The site on ScpB, a subunit of the bacterial SMC-Scp complex, posed a problem of mixed chemistry. Its helices presented leucines and isoleucines among lysines, arginines and acidic side chains, so a binder had to cover nonpolar surface while accommodating the charges beside it.

Target sequence: MKREEYLYAIESILFVSVKPVSIDKIASIIGLDKRSILELLSELENNLKETGINLAFEKNKVRMIPNAKYRRFFEKFIKKKKITLSKNLIEVIGLILKKKRTKDEIDKIRGVNSARVINELLKLGYIEKEFFEGKIYYKVTDKFIETLPEDIRENLESKLFKL

Starting minibinder, 75 residues: SDEYAAFARRFLRRLRRGEPRLTRRQRRVLRRYEAGGADSDDEFFIVLQLLGRAIERDPPSEDDINATLVYIAQL

The two are predicted to dock like this:
Amino acid sequence: MKREEYLYAIESILFVSVKPVSIDKIASIIGLDKRSILELLSELENNLKETGINLAFEKNKVRMIPNAKYRRFFEKFIKKKKITLSKNLIEVIGLILKKKRTKDEIDKIRGVNSARVINELLKLGYIEKEFFEGKIYYKVTDKFIETLPEDIRENLESKLFKL
Amino acid sequence: SDEYAAFARRFLRRLRRGEPRLTRRQRRVLRRYEAGGADSDDEFFIVLQLLGRAIERDPPSEDDINATLVYIAQL
């Protein structure tokens, strides 16, 4: 079997798979060792680099994903993940995103106690405490920033650069 | 990029048109943010409250929410 035929077979497996596929399972099905499959996957990844399809690797699994460069075109075709963002989470994370704030500042703006929401955001790792001039402020974390789509991060970086 | 700002502005417009029983102040604030203007923490919070009400009724994608939050926070 030619090397190109192995690439096409792996591509076909990934195309029809609903979930990430174990590299060990691909090796078993194709009849090659794991190292040979990894080399073929690396070549497939490179061949797909400039296309609308890319590969995502997670531990010992691989799957096809759309190229994020084209997210605005395919976003509405993605089955919506039900997001249980509470009204309270949006209010508090939005205030902190604009600038770091103390709990008292947040409560004054909202007119209600924010301790429960702040604790939830802390547990999620989306905000963190910062001691400044004898007060506890809350600020957004790199974890939260890293969850943002690339295009949004570019707008944020552009604005910060002007400051 | 301009695409996310344009999306955020369209989302805010849709919110203003679809939200029942907006006060004159709420409507004015939404129009200001749609136009790329920004102001006080109190007005910023008005937009956050309206966004939260809309999400409870018909939640958009997480990316759409985050894009809108970043846009209004950057103004």

All structures and binding changes here were computed predictions, and none was measured experimentally.

In the starting model, binder helix 3 laid F44, F45 and L48 around target L95, while binder D41 paired with target K98 and R101. Helix 4 reached from target L85 across L148 and I152 to L97. Each trial made replacements in the parent, meaning the best binder up to that point.

## Trial 1

Y33->I/G52->K/A67->I lowered predicted affinity. K52 formed a salt bridge with target E91 and a hydrogen bond with N88, and I67 settled against target I152. However, position 33 lost its faint contact with target K98, binder S1 lost its backbone hydrogen bond to target N155, and binder Q74 left target L156. The new contacts apparently did not cover the costs, and the parent was kept.

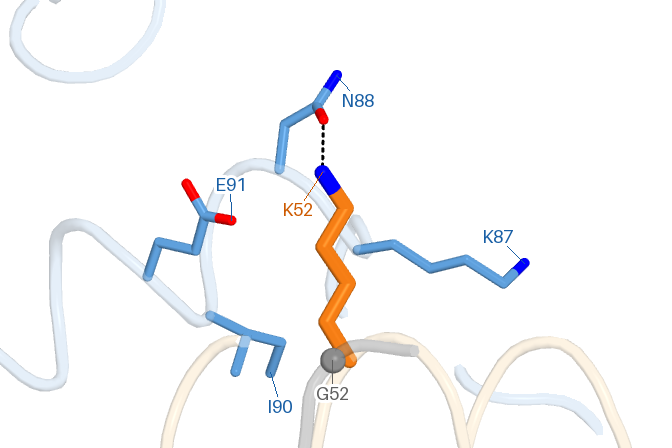
G52->K is shown with the old residue in gray, the new one in orange and target K87, N88, I90 and E91 in blue. Only one of the repeated predictions is pictured each time, with dashes for its possible hydrogen bonds; the description keeps to bonds found in a majority of the models.

## Trial 2

With Q49->K/P59->W/A73->Y, predicted affinity fell sharply. Positions 49 and 59 had little contact before or after. A73 had rested against target L97 and K98, whereas the tyrosine reached L97, L156 and K159, and neighbouring binder Q74 lost L156. The ring may have been too large for a space that suited a methyl group.

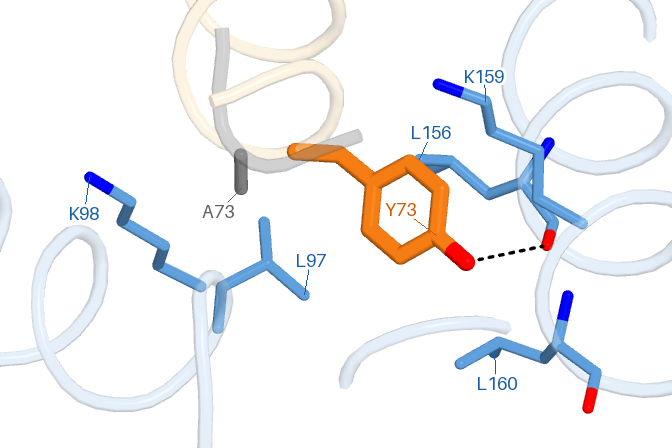
A73->Y is shown among target L97, K98, L156 and K159.

## Trial 3

The S1->H/D41->M/L48->M variant was predicted to bind far worse. It could not be placed reliably on the target, so its contacts were unknown. Methionine removed the charge that D41 had offered target K98 and R101, and changed the shape that L48 had fitted against target E91, G94 and L95. Either could have mattered, as could the replacement at position 1.

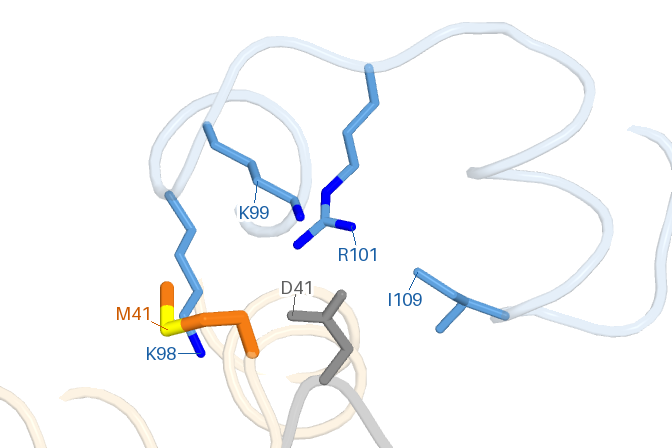
D41->M is overlaid on the parent's pose near target K98, R101 and I109.

## Trial 4

A73->Y/Q74->E gave much lower predicted affinity. Y73 again extended to target L156 and K159, the residues that Q74 had covered, while E74 only grazed target N155 and K159. This second loss with tyrosine strengthened the suspicion that bulk at 73 disturbed the end of helix 4, although the glutamate could have contributed.

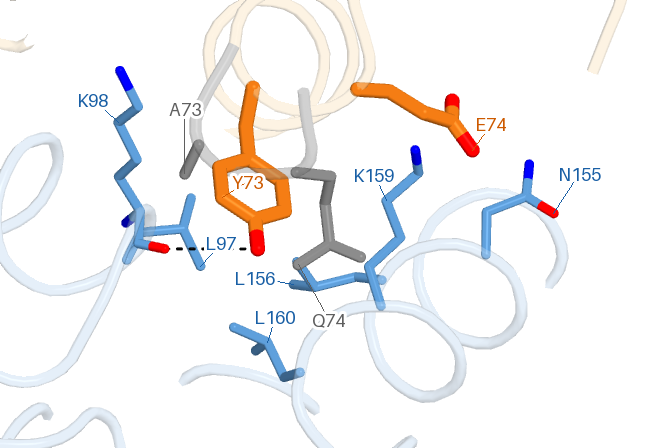
A73->Y/Q74->E appears beside target L97, K98, N155, L156 and K159.

## Trial 5

L51->F/D64->S/I65->V left predicted affinity essentially unchanged. F51 met target I90 as the leucine had, V65 kept target L85 and added I90, and position 64 stayed clear of the target. Other contacts were both gained and lost. This patch seemed to tolerate nonpolar side chains of different sizes, but the replacements were not carried forward.

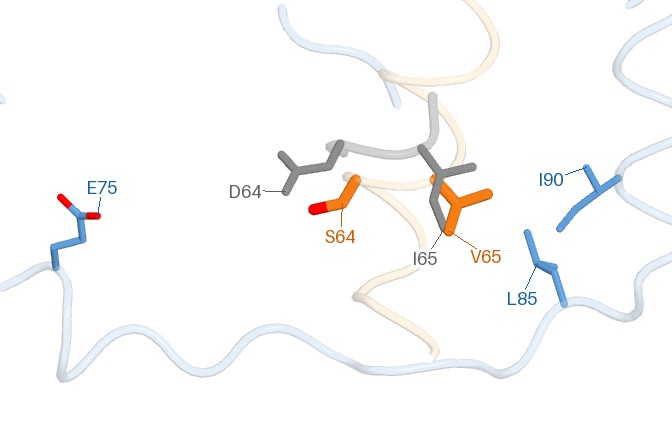
D64->S/I65->V is drawn with target E75, L85 and I90.

## Trial 6

After D41->M/F44->T/P59->S, predicted affinity was lower. M41 still lay against target R101 and I109 but could form no salt bridges. The small, polar T44 only brushed target L95 and K98, where phenylalanine had covered both along with G94. Position 59 had little contact to lose, so lost charge pairing and thinner packing were the likelier causes.

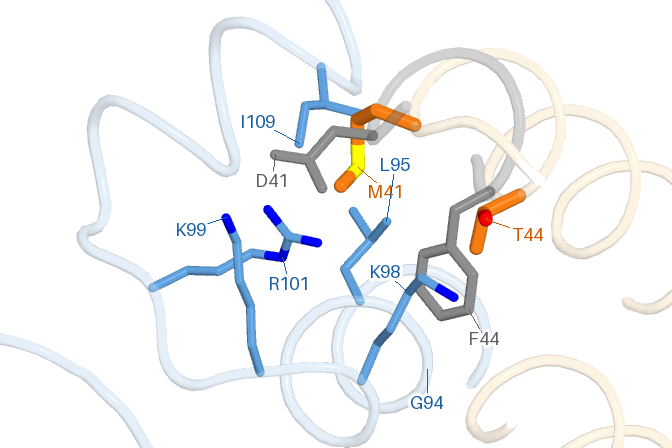
D41->M/F44->T is shown facing target G94, L95, K98, R101 and I109.

## Trial 7

L48->G/S61->Y brought a large drop in predicted affinity, and no dependable binding arrangement emerged. S61, in a loop, had made no lasting target contact, whereas L48 had sat over target G94 between E91 and L95. A glycine in a helix leaves a hollow that a partner's side chain can fill. Removing the leucine probably emptied that hollow and may also have loosened binder helix 3.

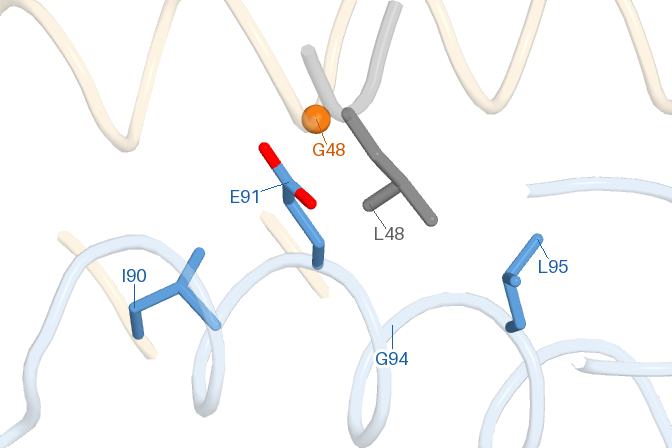
L48->G is shown opposite target I90, E91, G94 and L95.

## Trial 8

The binder carrying D41->N/F45->Y was predicted to bind much worse. N41 kept target I109 but lost the salt bridges to K98 and R101. Y45 gave up target L95, retained E91, I109 and R110, and added a hydrogen bond to E91. Asparagine resembles aspartate in size but lacks its charge, which suggested an electrostatic cost, though this trial could not separate the replacements.

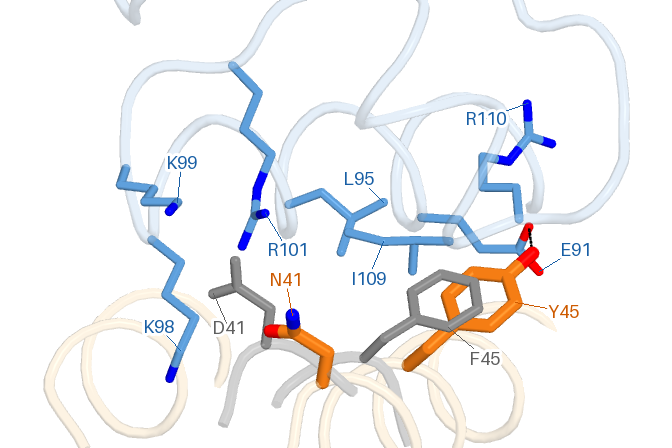
D41->N/F45->Y appears with target E91, K98, R101, I109 and R110.

## Trial 9

With I55->V/N66->L, predicted affinity rose, and this design became the parent. V55 preserved the contact with target I90. Where N66 had met target L148, leucine spanned L85, L148 and P149. Exchanging an amide for a hydrocarbon plausibly suited this nonpolar patch, since burying an amide costs it hydrogen bonds to water. The valine's share remained unknown.

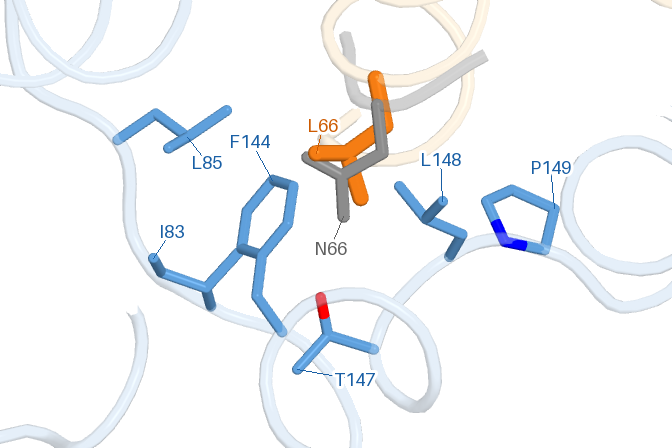
N66->L is shown among target I83, L85, F144, L148 and P149.

## Trial 10

L66->E/V70->E sent predicted affinity far below that of the new parent. E66 lost the leucine's hold on target L85, L148 and P149, while E70 kept target I152 but left L148. The binder also shifted on the target. Carboxylates are costly to bury against hydrocarbon, and nearby target D151 may have added repulsion.

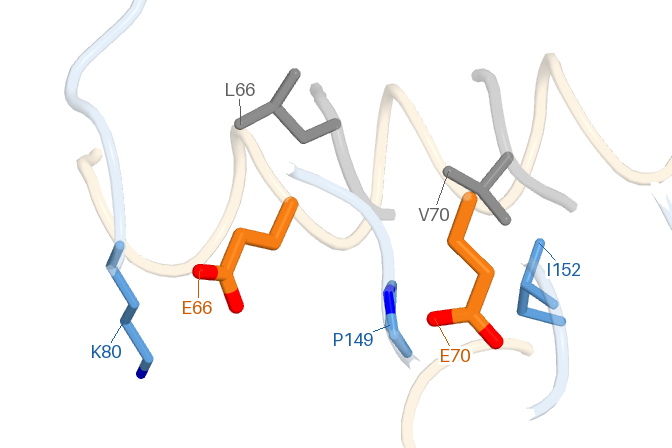
L66->E/V70->E is drawn near target K80, P149 and I152, with the parent overlaid on the variant's pose.

## Trial 11

For D41->Y/L48->W, predicted affinity was far lower. The modelled placement was too uncertain to assign contacts. Tyrosine removed the charge facing target K98 and R101, and tryptophan may have overfilled the space over target G94. Variants with a flexible, an absent and a bulky side chain at 48 had now all fared poorly, always alongside other replacements.

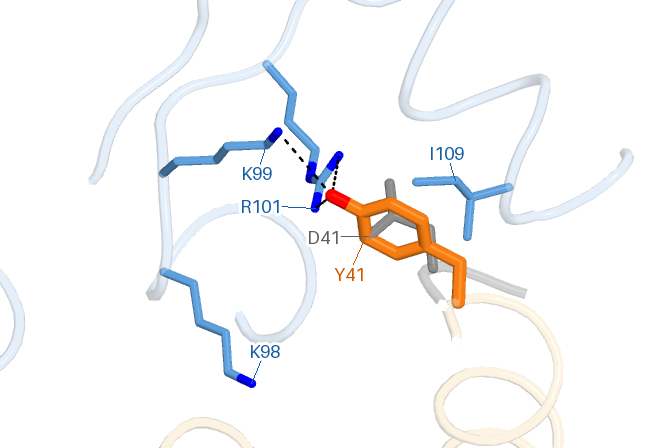
D41->Y is shown beside target K98, K99, R101 and I109.

## Trial 12

The D2->P/F44->L/F45->Y variant was predicted to bind better and replaced the parent. L44 kept target L95 and K98, which threonine had scarcely reached, and Y45 again hydrogen-bonded to target E91. P2 only skimmed target N155. Target K98 exchanged its salt bridge with binder D41 for a backbone hydrogen bond involving binder L75.

Y45 had now appeared in both a gain and a loss. That pointed toward D41->N as the liability in trial 8, without proving that the tyrosine itself helped.

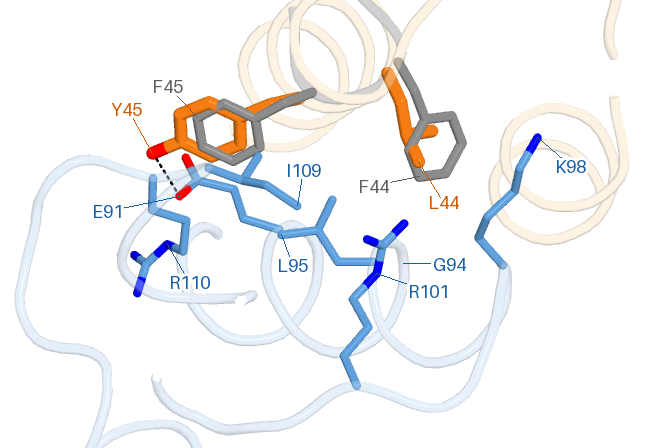
F44->L/F45->Y appears against target E91, L95, K98, I109 and R110.

## Trial 13

D41->N/L75->Y reduced predicted affinity. Y75 preserved the backbone hydrogen bond with target K98, while N41 turned the salt bridge to target R101 into a hydrogen bond. Binder D39 picked up a salt bridge to target K98, but A73 and Q74 lost their packing with target K98 and L156, respectively. A neutral amide again seemed a poor substitute for the aspartate.

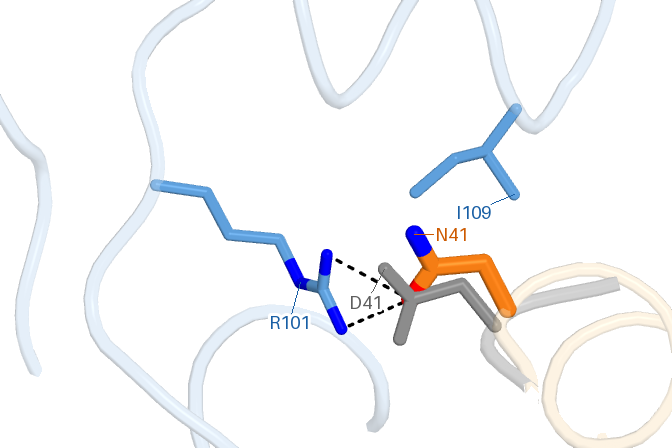
D41->N is shown with target R101 and I109, with the parent superimposed on the variant's pose.

## Trial 14

Following L48->K/D63->R/A73->Y, predicted affinity fell steeply. No trustworthy complex was obtained, so only the old contacts offered clues. Lysine put a charge where L48 had covered target G94 and L95, and tyrosine again added bulk beside target L97. Any effect of replacing D63, which had touched target P149, could not be distinguished.

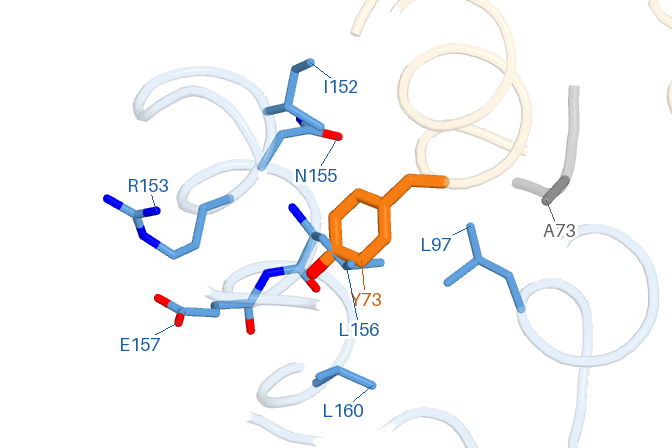
A73->Y is overlaid on the parent's pose near target L97, I152, N155 and L156.

## Trial 15

F7->E/R53->E/D63->R raised predicted affinity, and all three replacements were carried forward. R63 traded contact with target P149 for a salt bridge to D151. E53 lay against target K87, which the like-charged arginine had hardly touched, though no salt bridge appeared there. Both reversals plausibly improved the charge match at the rim. Position 7 had no persistent target contact in either form, so contacts could not explain any part it played.

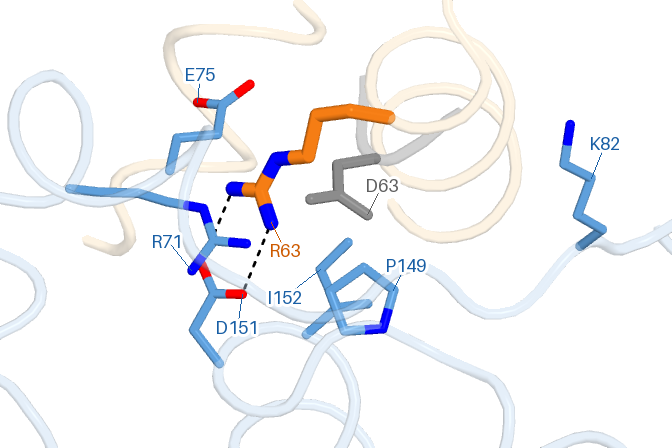
D63->R is shown among target R71, E75, K82, P149 and D151.

## Trial 16

With R63->S/A73->M, the binder was predicted to bind far worse. Serine gave up the salt bridge to target D151. M73 reached beyond target L97 to L156 and K159, while binder Q74 lost both target L156 and its hydrogen bond to the L97 backbone. As with tyrosine, the larger residue seemed to gain contacts at its neighbour's expense, though the lost charge pair could also have explained the drop.

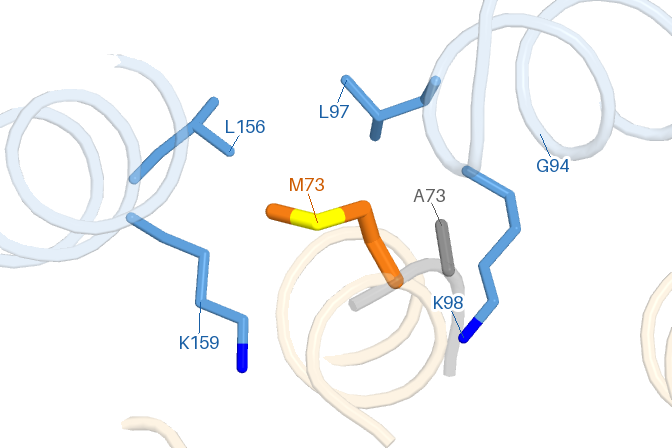
A73->M appears beside target L97, K98, L156 and K159.

## Trial 17

E56->I/V70->S/A73->P resulted in much lower predicted affinity. I56 still met target K87, but S70 left target L148 and I152 for L156, and P73 lost target L97. The binder moved, and its Q74 and L75 lost their hydrogen bonds to the target. Serine probably weakened the nonpolar packing, while proline, which lacks a backbone NH, may have distorted helix 4.

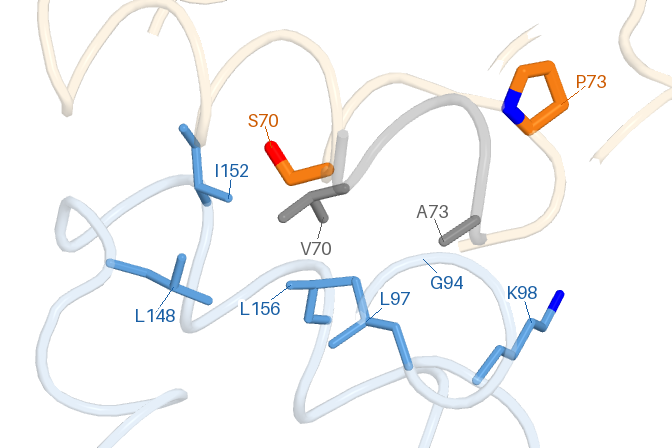
V70->S/A73->P is drawn with target L97, K98, L148, I152 and L156.

## What the predictions favored

The best design came from trial 15 and was predicted to bind far better than the start, with a confidently modelled interface. It carried D2->P/F7->E/F44->L/F45->Y/R53->E/I55->V/D63->R/N66->L.

Final sequence: SPEYAAEARRFLRRLRRGEPRLTRRQRRVLRRYEAGGADSDDELYIVLQLLGEAVERDPPSERDILATLVYIAQL

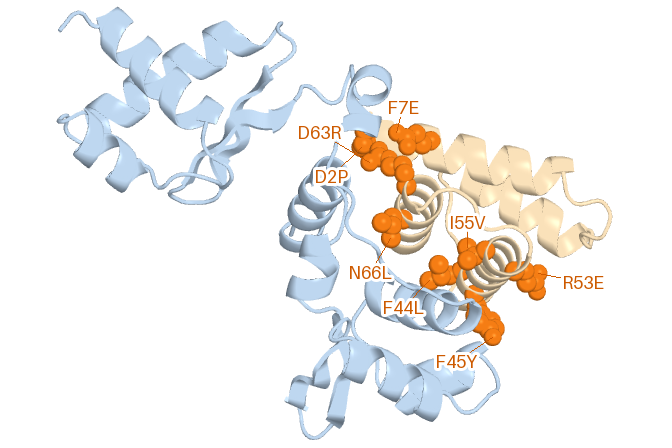
The final complex is shown with the target in pale blue, the binder in pale orange and the side chains that differ from the start as orange spheres.

Because replacements always came in groups, the preferences at single positions remained inferences. On binder helix 3, the predictions favored leucine at 48 over target G94 and L95, a sizeable nonpolar residue at 44, and an aromatic ring at 45, where tyrosine could hydrogen-bond to target E91. Positions 51 and 55 accepted modest nonpolar variation against target I90. On helix 4, they favored leucine at 66 and valine at 70 against target L148, P149 and I152, with alanine at 73 leaving room for Q74 to reach target L97 and L156.

Around that nonpolar core, the favored charges complemented the target's: aspartate at 41 for R101, glutamate at 53 near K87, and arginine at 63 for D151. The predictions argued against neutralizing 41, reshaping or charging 48, putting small polar or acidic residues into the packing at 44, 66 or 70, and placing bulk or proline at 73, even where a larger side chain touched more of the target.